# Designing a minibinder against a MoaD/ThiS family protein

Target, a MoaD/ThiS family protein from a Dehalococcoidia bacterium: MLNAACVDSEGLVEKNVKVKLPLLLRKFAGGQEVVEVAGYDITECLGNLTAQFPGLRRWLFTKQGEVATYVRLFINRRQASVDAELKDGDELLILIAVSGG

Starting design, a helical minibinder of 79 residues: SRYVRMLRELLDNLVDAYIEDPDDPEVIEYIRRAVRLLKRRGAERTIREIFKQVVRENGNPNEETAERLLRDLMKEEPQ

Here is the predicted structure of the unmutated complex.
Amino acid sequence: MLNAACVDSEGLVEKNVKVKLPLLLRKFAGGQEVVEVAGYDITECLGNLTAQFPGLRRWLFTKQGEVATYVRLFINRRQASVDAELKDGDELLILIAVSGG
Amino acid sequence: SRYVRMLRELLDNLVDAYIEDPDDPEVIEYIRRAVRLLKRRGAERTIREIFKQVVRENGNPNEETAERLLRDLMKEEPQ
């Protein structure tokens, strides 16, 4: 059920997350290594990040809107899935994985 | 295969970024890695198709630079 509280993430589901970007992607976020972004889970956090920095979207999402398979995500140094919940002050590390099969 | 499709998707973005900024060493390094892995999978035609398509879509200014990069990368030994 939608209500005013559910559509305003700044007011109700406030997790302020530090997103750490790999060198490759920093130029698309104003050169920043770390960007503070709101989100109750990784999916929302990535959505807010790419809304703020649209140049990141093509790197992080497929054309179908799913997180790209070469993206690796870590919360506080532990690998996480896109539906992992976030806590205030969490560090979300984004990596672009290029490893041999 | 899914791995080759993943590398194709990444390389497409990398080559596009290269055309926009050919001096970015991080982009160049990632291109080198992705090309090497695709070559190990026998996907050299995929590499050539991506470069050709991206160069065609972006027009003229960095076409020769991208062609030289491709030529150099195809000469490198896969590791």

The site on the target includes Leu23, Leu24, Lys27, Arg58 and Trp59 in helices, Ile96 in a strand, and Thr69, Tyr70, Ala97, Val98 and Gly100 in loops. The binder meets it mainly with helices 1 and 2, while its Asp16 forms a salt bridge with target Arg58, and its Asp21 and Asp24 pair with target Lys27.

Every structure and outcome here comes from computation, and none from an assay. Each trial makes one or more substitutions in the reference, the best design so far, and is judged against it.

## Helix 1 and the surface around Tyr70

Problem 1. Would you keep the Y3T/M6F/L10V variant or drop it?

Solution. Drop it; predicted binding suffers badly. All three substitutions lie in helix 1. The binder's Tyr3 rests against target Gly100 and Gly101, whereas threonine only grazes Gly100. Phe6 keeps the contacts that Met6 makes with target Thr69 and Tyr70. Leu10 nestles against target Tyr70, Ile96 and Val98, and the shorter valine no longer reaches Ile96. Looser hydrophobic packing is a plausible cause, but this trial cannot single out one substitution.

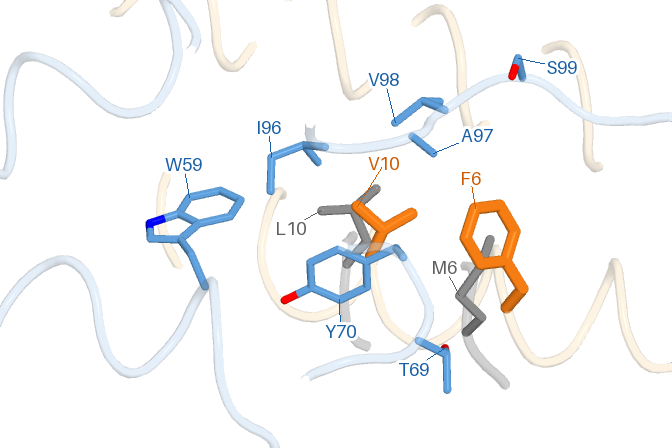
L10V and M6F near target Thr69, Tyr70, Ile96 and Val98, with old side chains in gray, new ones in orange and target residues in blue. These views use one predicted model apiece and draw its polar contacts as dashes; some don't hold up in repeat predictions, and the text doesn't count them.

Problem 2. If we introduce L10T, should we expect the binder to improve?

Solution. No, expect a steep decline. The variant has no reliable modelled pose, so its contacts cannot be described. Threonine is shorter than leucine and brings a hydroxyl to the largely nonpolar patch of target Tyr70, Ile96 and Val98. It probably fills that space poorly, and burying its polar group may add a further cost.

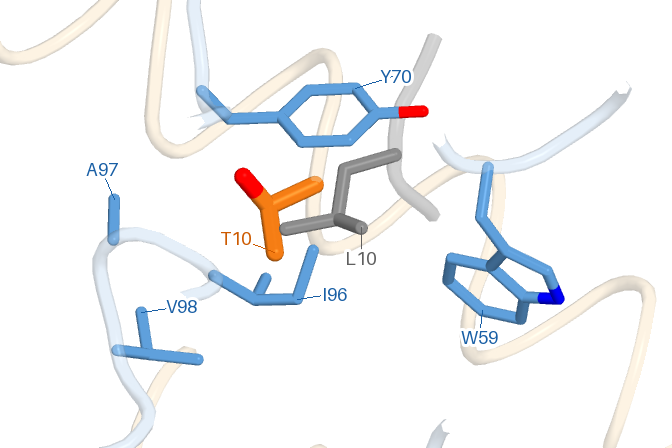
L10T with target Trp59, Tyr70, Ile96 and Val98.

## Both helices along Val98 and the target's tail

Problem 3. Does Y3F/R33Y/L37Q cost us anything in binding to the target?

Solution. No cost; predicted binding holds, though without a gain the starting design remains the reference. Binder position 3 shifts from target Gly100 and Gly101 to Ser99. In helix 2, Tyr33 keeps the contact of Arg33 with target Val98 and adds a hydrogen bond to the Gly100 backbone, while Gln37 gives up the packing of Leu37 on Val98 and Ser99. Gains and losses may cancel, or these contacts near the target's tail may count for little.

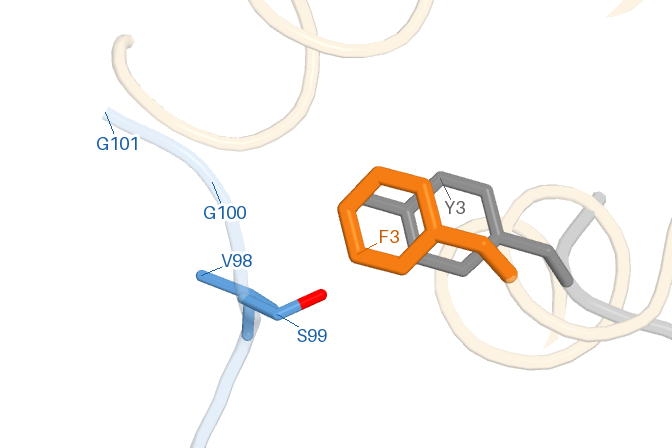
Y3F beside target Val98, Ser99, Gly100 and Gly101.

Problem 4. How would you describe the impact of A34G on binding?

Solution. Negligible, the prediction suggests, so Ala34 stays. This helix 2 residue only brushes target Val98, and glycine makes no lasting contact. The lost methyl group apparently adds little to the interface.

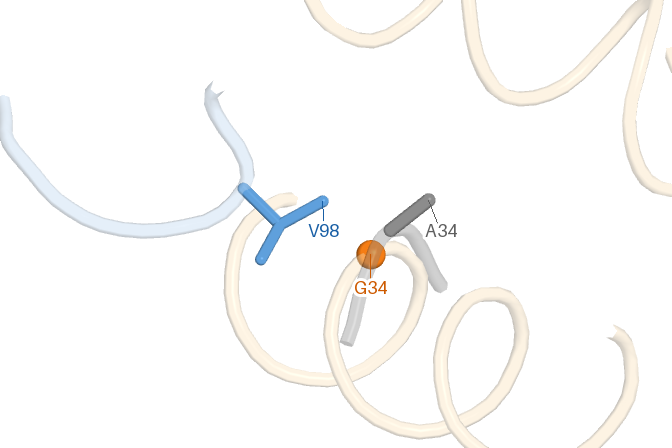
A34G next to target Val98.

Problem 5. Does L10M weaken binding?

Solution. Yes, it is predicted to, though less severely than L10T, and Leu10 stays. Methionine touches the same target residues as leucine: Tyr70, Ile96 and Val98. The contacts alone therefore do not explain the loss. Leucine's branched shape may fit more snugly than a flexible, unbranched chain, which would mean that this spot selects for shape as well as hydrophobicity.

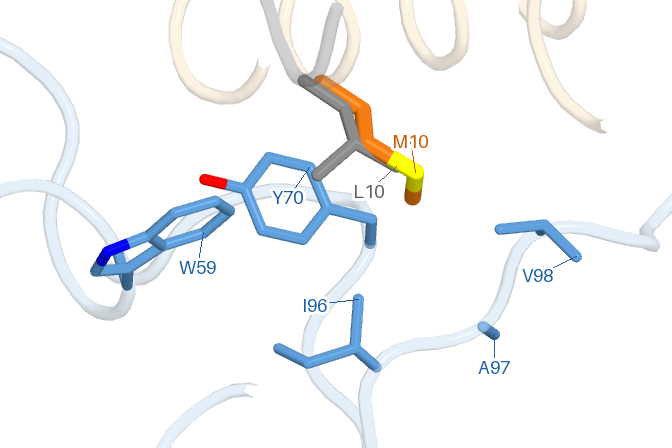
L10M among target Trp59, Tyr70, Ile96 and Val98.

Problem 6. Would you keep the R33M variant or drop it?

Solution. Either would do, since predicted binding doesn't shift; the reference keeps Arg33. Both side chains lie against target Val98. As valine offers no charged partner, arginine probably contributes through its hydrocarbon stem, which methionine can mimic.

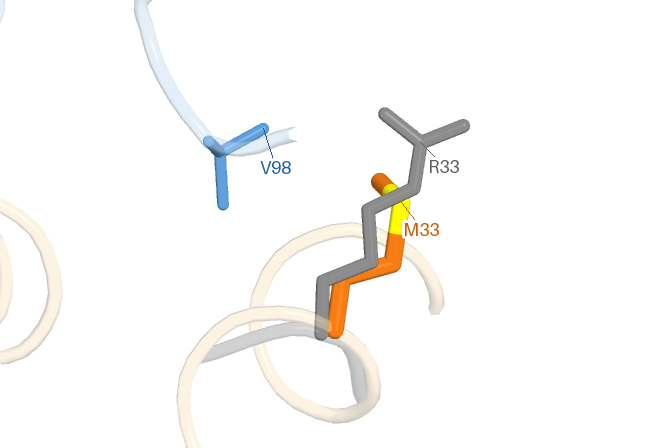
R33M against target Val98.

Problem 7. If we introduce R40L, should we expect the binder to improve?

Solution. No, expect no meaningful change, and the reference stands. Arg40, farther along helix 2, has no stable contact with the target, and neither does leucine. A hydrophobic side chain has little to offer where there is no surface for it to cover.

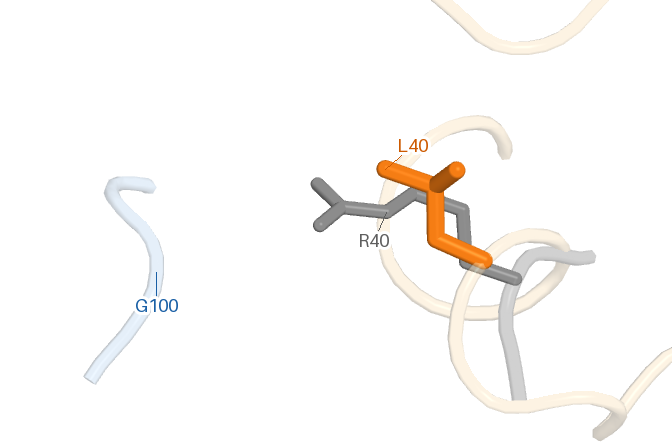
R40L with target Gly100.

Problem 8. Does E9N/L10V/Y30F cost us anything in binding to the target?

Solution. Yes, much of the predicted binding is lost, and the variant is dropped. No dependable pose emerges. In the reference, the binder's Glu9 lightly touches target Thr62 and Tyr70, Leu10 sits against Tyr70, Ile96 and Val98, and Tyr30 in helix 2 covers Leu24, Ile96 and Val98. L10V is a reasonable suspect, because every replacement of Leu10 has accompanied a decline. Still, shortening residue 9 or removing the Tyr30 hydroxyl could also contribute.

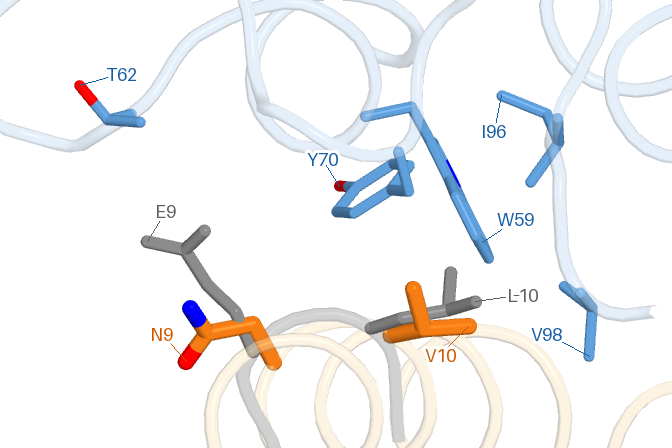
L10V and E9N near target Thr62, Tyr70, Ile96 and Val98.

## Helix 2, from Leu23 to Gly101 of the target

Problem 9. How would you describe the impact of Y3R/E26N/A34M on binding?

Solution. Most likely negligible, going by the prediction, so none of these substitutions is carried forward. Arg3 loses the contacts of Tyr3 with target Gly100 and Gly101. Asn26, in helix 2, lies on target Leu23 and Leu24 just as Glu26 does. Met34 reaches target Val98 more fully than alanine. Unless these effects offset each other, the binder needs neither a ring at position 3 nor a negative charge at position 26.

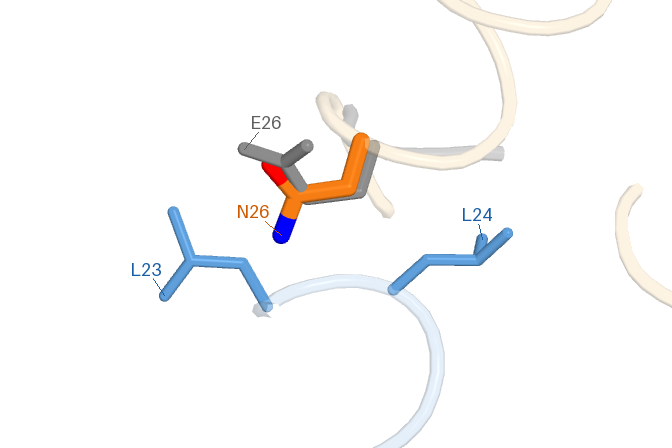
E26N beside target Leu23 and Leu24.

Problem 10. Does E26W weaken binding?

Solution. No, predicted binding looks unaffected, and Glu26 stays. Tryptophan meets the same target residues, Leu23 and Leu24. A large aromatic ring might seem a better partner for leucines than a carboxylate, yet it earns nothing here. With glutamate, asparagine and tryptophan all tolerated, this position probably lies at the rim, where side chains can remain partly in solvent.

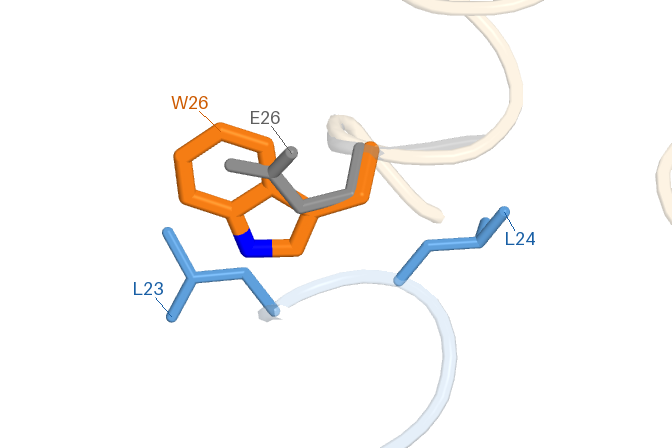
E26W beside target Leu23 and Leu24.

Problem 11. Would you keep the A34F variant or drop it?

Solution. Drop it; predicted binding suffers. Phenylalanine presses on target Val98, which alanine hardly reaches, so here more contact comes with a poorer result. Glycine is tolerated at this position, as is methionine in a combined variant. The rigid ring may crowd the neighbouring packing where a flexible chain can bend away.

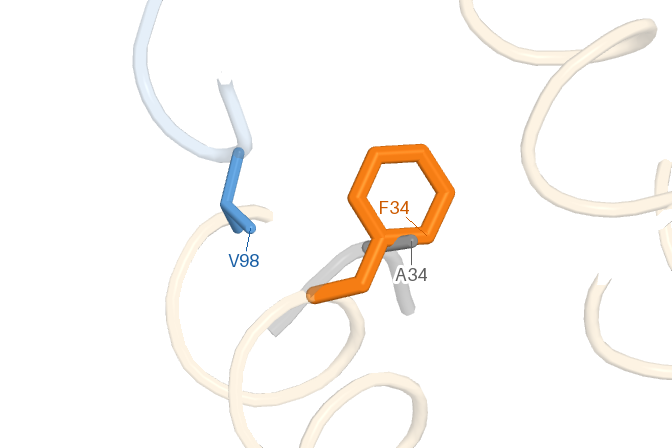
A34F against target Val98.

Problem 12. If we introduce R40Q, should we expect the binder to improve?

Solution. No, expect much the same binding, so Arg40 remains. Glutamine removes the positive charge while staying polar, and like arginine it finds no consistent partner on the target. The charge at this binder position appears unimportant to the interface.

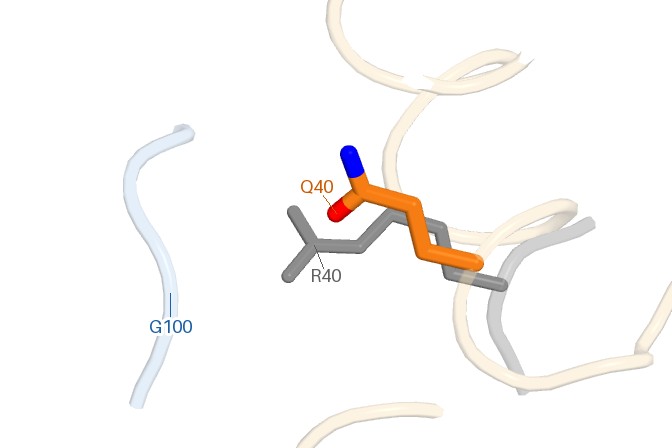
R40Q with target Gly100.

Problem 13. Does R41K cost us anything in binding to the target?

Solution. No cost; computed binding holds, and the reference is unchanged. The binder's Arg41, in helix 2, just skims target Gly101. Lysine preserves the charge but loses that touch, which seems too slight to matter.

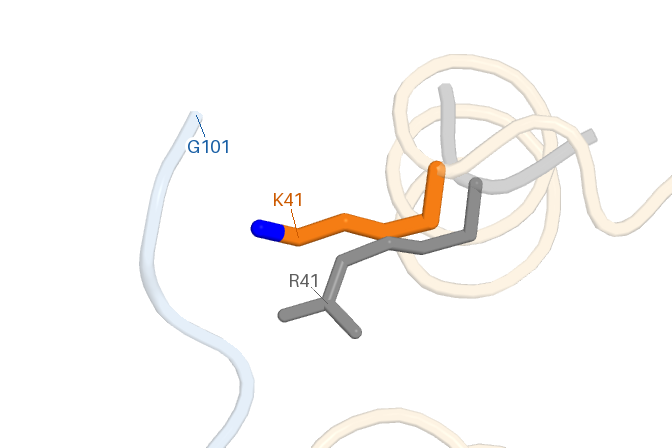
R41K with target Gly101.

Problem 14. How would you describe the impact of R40I on binding?

Solution. Negligible, as modelled, and the substitution is set aside. Isoleucine, like the arginine it replaces, stays out of steady contact with the target. Charged, polar and hydrophobic residues all perform alike here, suggesting that binder position 40 lies beyond the working interface.

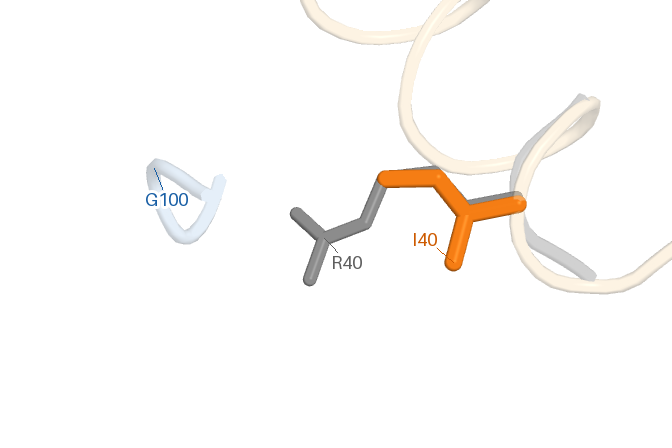
R40I with target Gly100.

## Helix 1 beside Arg58, Trp59 and Tyr70

Problem 15. Does N13W weaken binding?

Solution. Yes, predicted binding falls sharply, so Asn13 stays. In the reference, this helix 1 residue rests on target Trp59 and forms hydrogen bonds with Tyr70 and the Arg58 backbone. The tryptophan variant cannot be placed on the target with confidence. Its broad, rigid ring may simply not fit between the target's aromatic side chains.

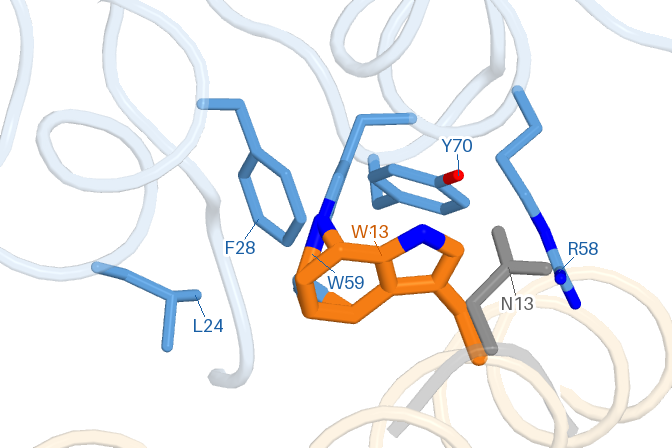
N13W among target Leu24, Phe28, Arg58, Trp59 and Tyr70.

Problem 16. Would you keep the N13R variant or drop it?

Solution. Keep it; predicted binding improves, and this variant becomes the reference. Arginine gives up the hydrogen bonds of Asn13 and instead packs against target Arg58, Trp59 and Tyr70, despite bringing its positive charge close to that of Arg58. Elsewhere, the binder's Tyr3 gains a hydrogen bond to the target Gly100 backbone, and its Leu14 loses contact with target Leu24.

Arginine's long, flexible chain can plausibly settle along aromatic rings, where cation–π attraction may help, and the binder's nearby Asp16 may soften the repulsion. This result also suggests that the trouble with tryptophan is its shape more than the loss of asparagine's hydrogen bonds.

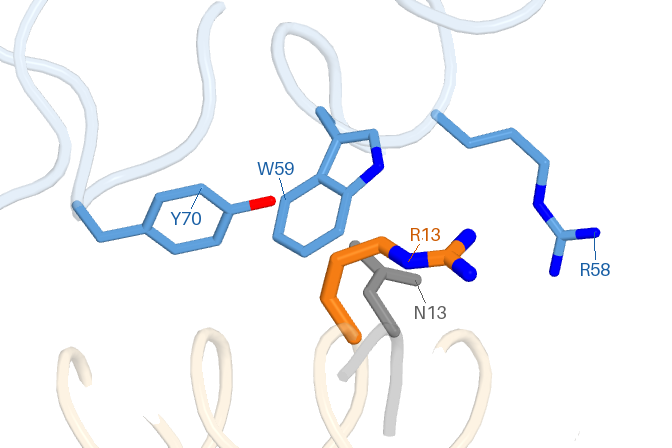
N13R with target Arg58, Trp59 and Tyr70.

Problem 17. If we introduce E9G/P61K/R71D, should we expect the binder to improve?

Solution. Yes, improvement is expected, and all three substitutions join N13R in the reference. With Arg13 present, the binder's Glu9 lies against target Ala68, Thr69 and Tyr70 and hydrogen-bonds to the backbone and side chain of Thr69. Glycine keeps only a faint touch on Tyr70, and the hydrogen bond from binder Tyr3 to target Gly100 also disappears. Binder positions 61, in a loop, and 71, in helix 4, have no steady target contact before or after.

The contacts do not account for this gain. Removing glutamate might let helix 1 seat better, or the other substitutions might act through the binder's fold, but none is tested alone.

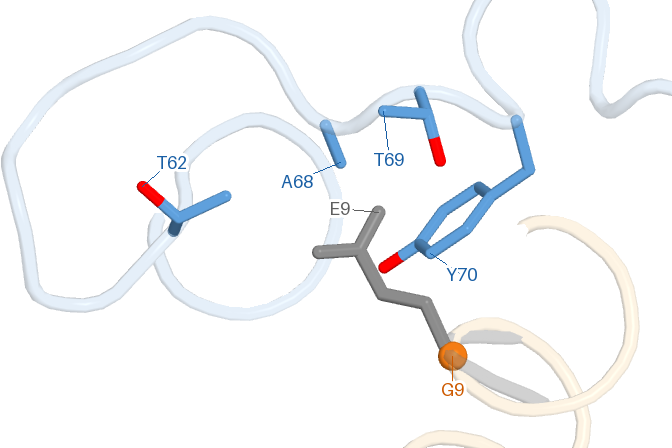
E9G near target Thr62, Ala68, Thr69 and Tyr70.

## The final interface

The best design overall carries E9G/N13R/P61K/R71D. Its interface is modelled with confidence, and its predicted binding is far better than that of the starting design.

Final design: SRYVRMLRGLLDRLVDAYIEDPDDPEVIEYIRRAVRLLKRRGAERTIREIFKQVVRENGNKNEETAERLLDDLMKEEPQ

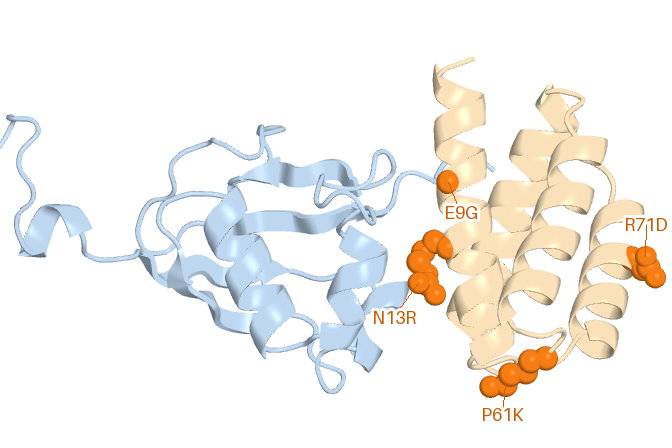
The whole final complex, with the target in pale blue, the binder in pale orange and the side chains that differ from the start as orange spheres.

## What this target wants from a binder

The predictions favor leucine at binder position 10, against target Tyr70, Ile96 and Val98, and a long, flexible arginine at position 13, along target Arg58, Trp59 and Tyr70. These positions give the clearest evidence. Glycine at 9, lysine at 61 and aspartate at 71 are favored only as a set.

Around this centre, the final model places binder Met6 on target Thr69 and Tyr70, Leu14 and Ala17 on Trp59, and Tyr30 on Leu24, Ile96 and Val98. Acidic binder residues meet the target's positive charges: Asp16 and Glu20 pair with Arg58, and Asp21 and Asp24 with Lys27. Hydrophobic packing flanked by acids is thus a sensible pattern to preserve, although none of these supporting residues is tested alone.

Binder positions 3, 26, 33, 37, 40 and 41 tolerate change, some only as tested in combination, with no predicted gain. The predictions argue against threonine, methionine and probably valine at position 10, against tryptophan at 13, and against phenylalanine at 34, where a small residue suffices.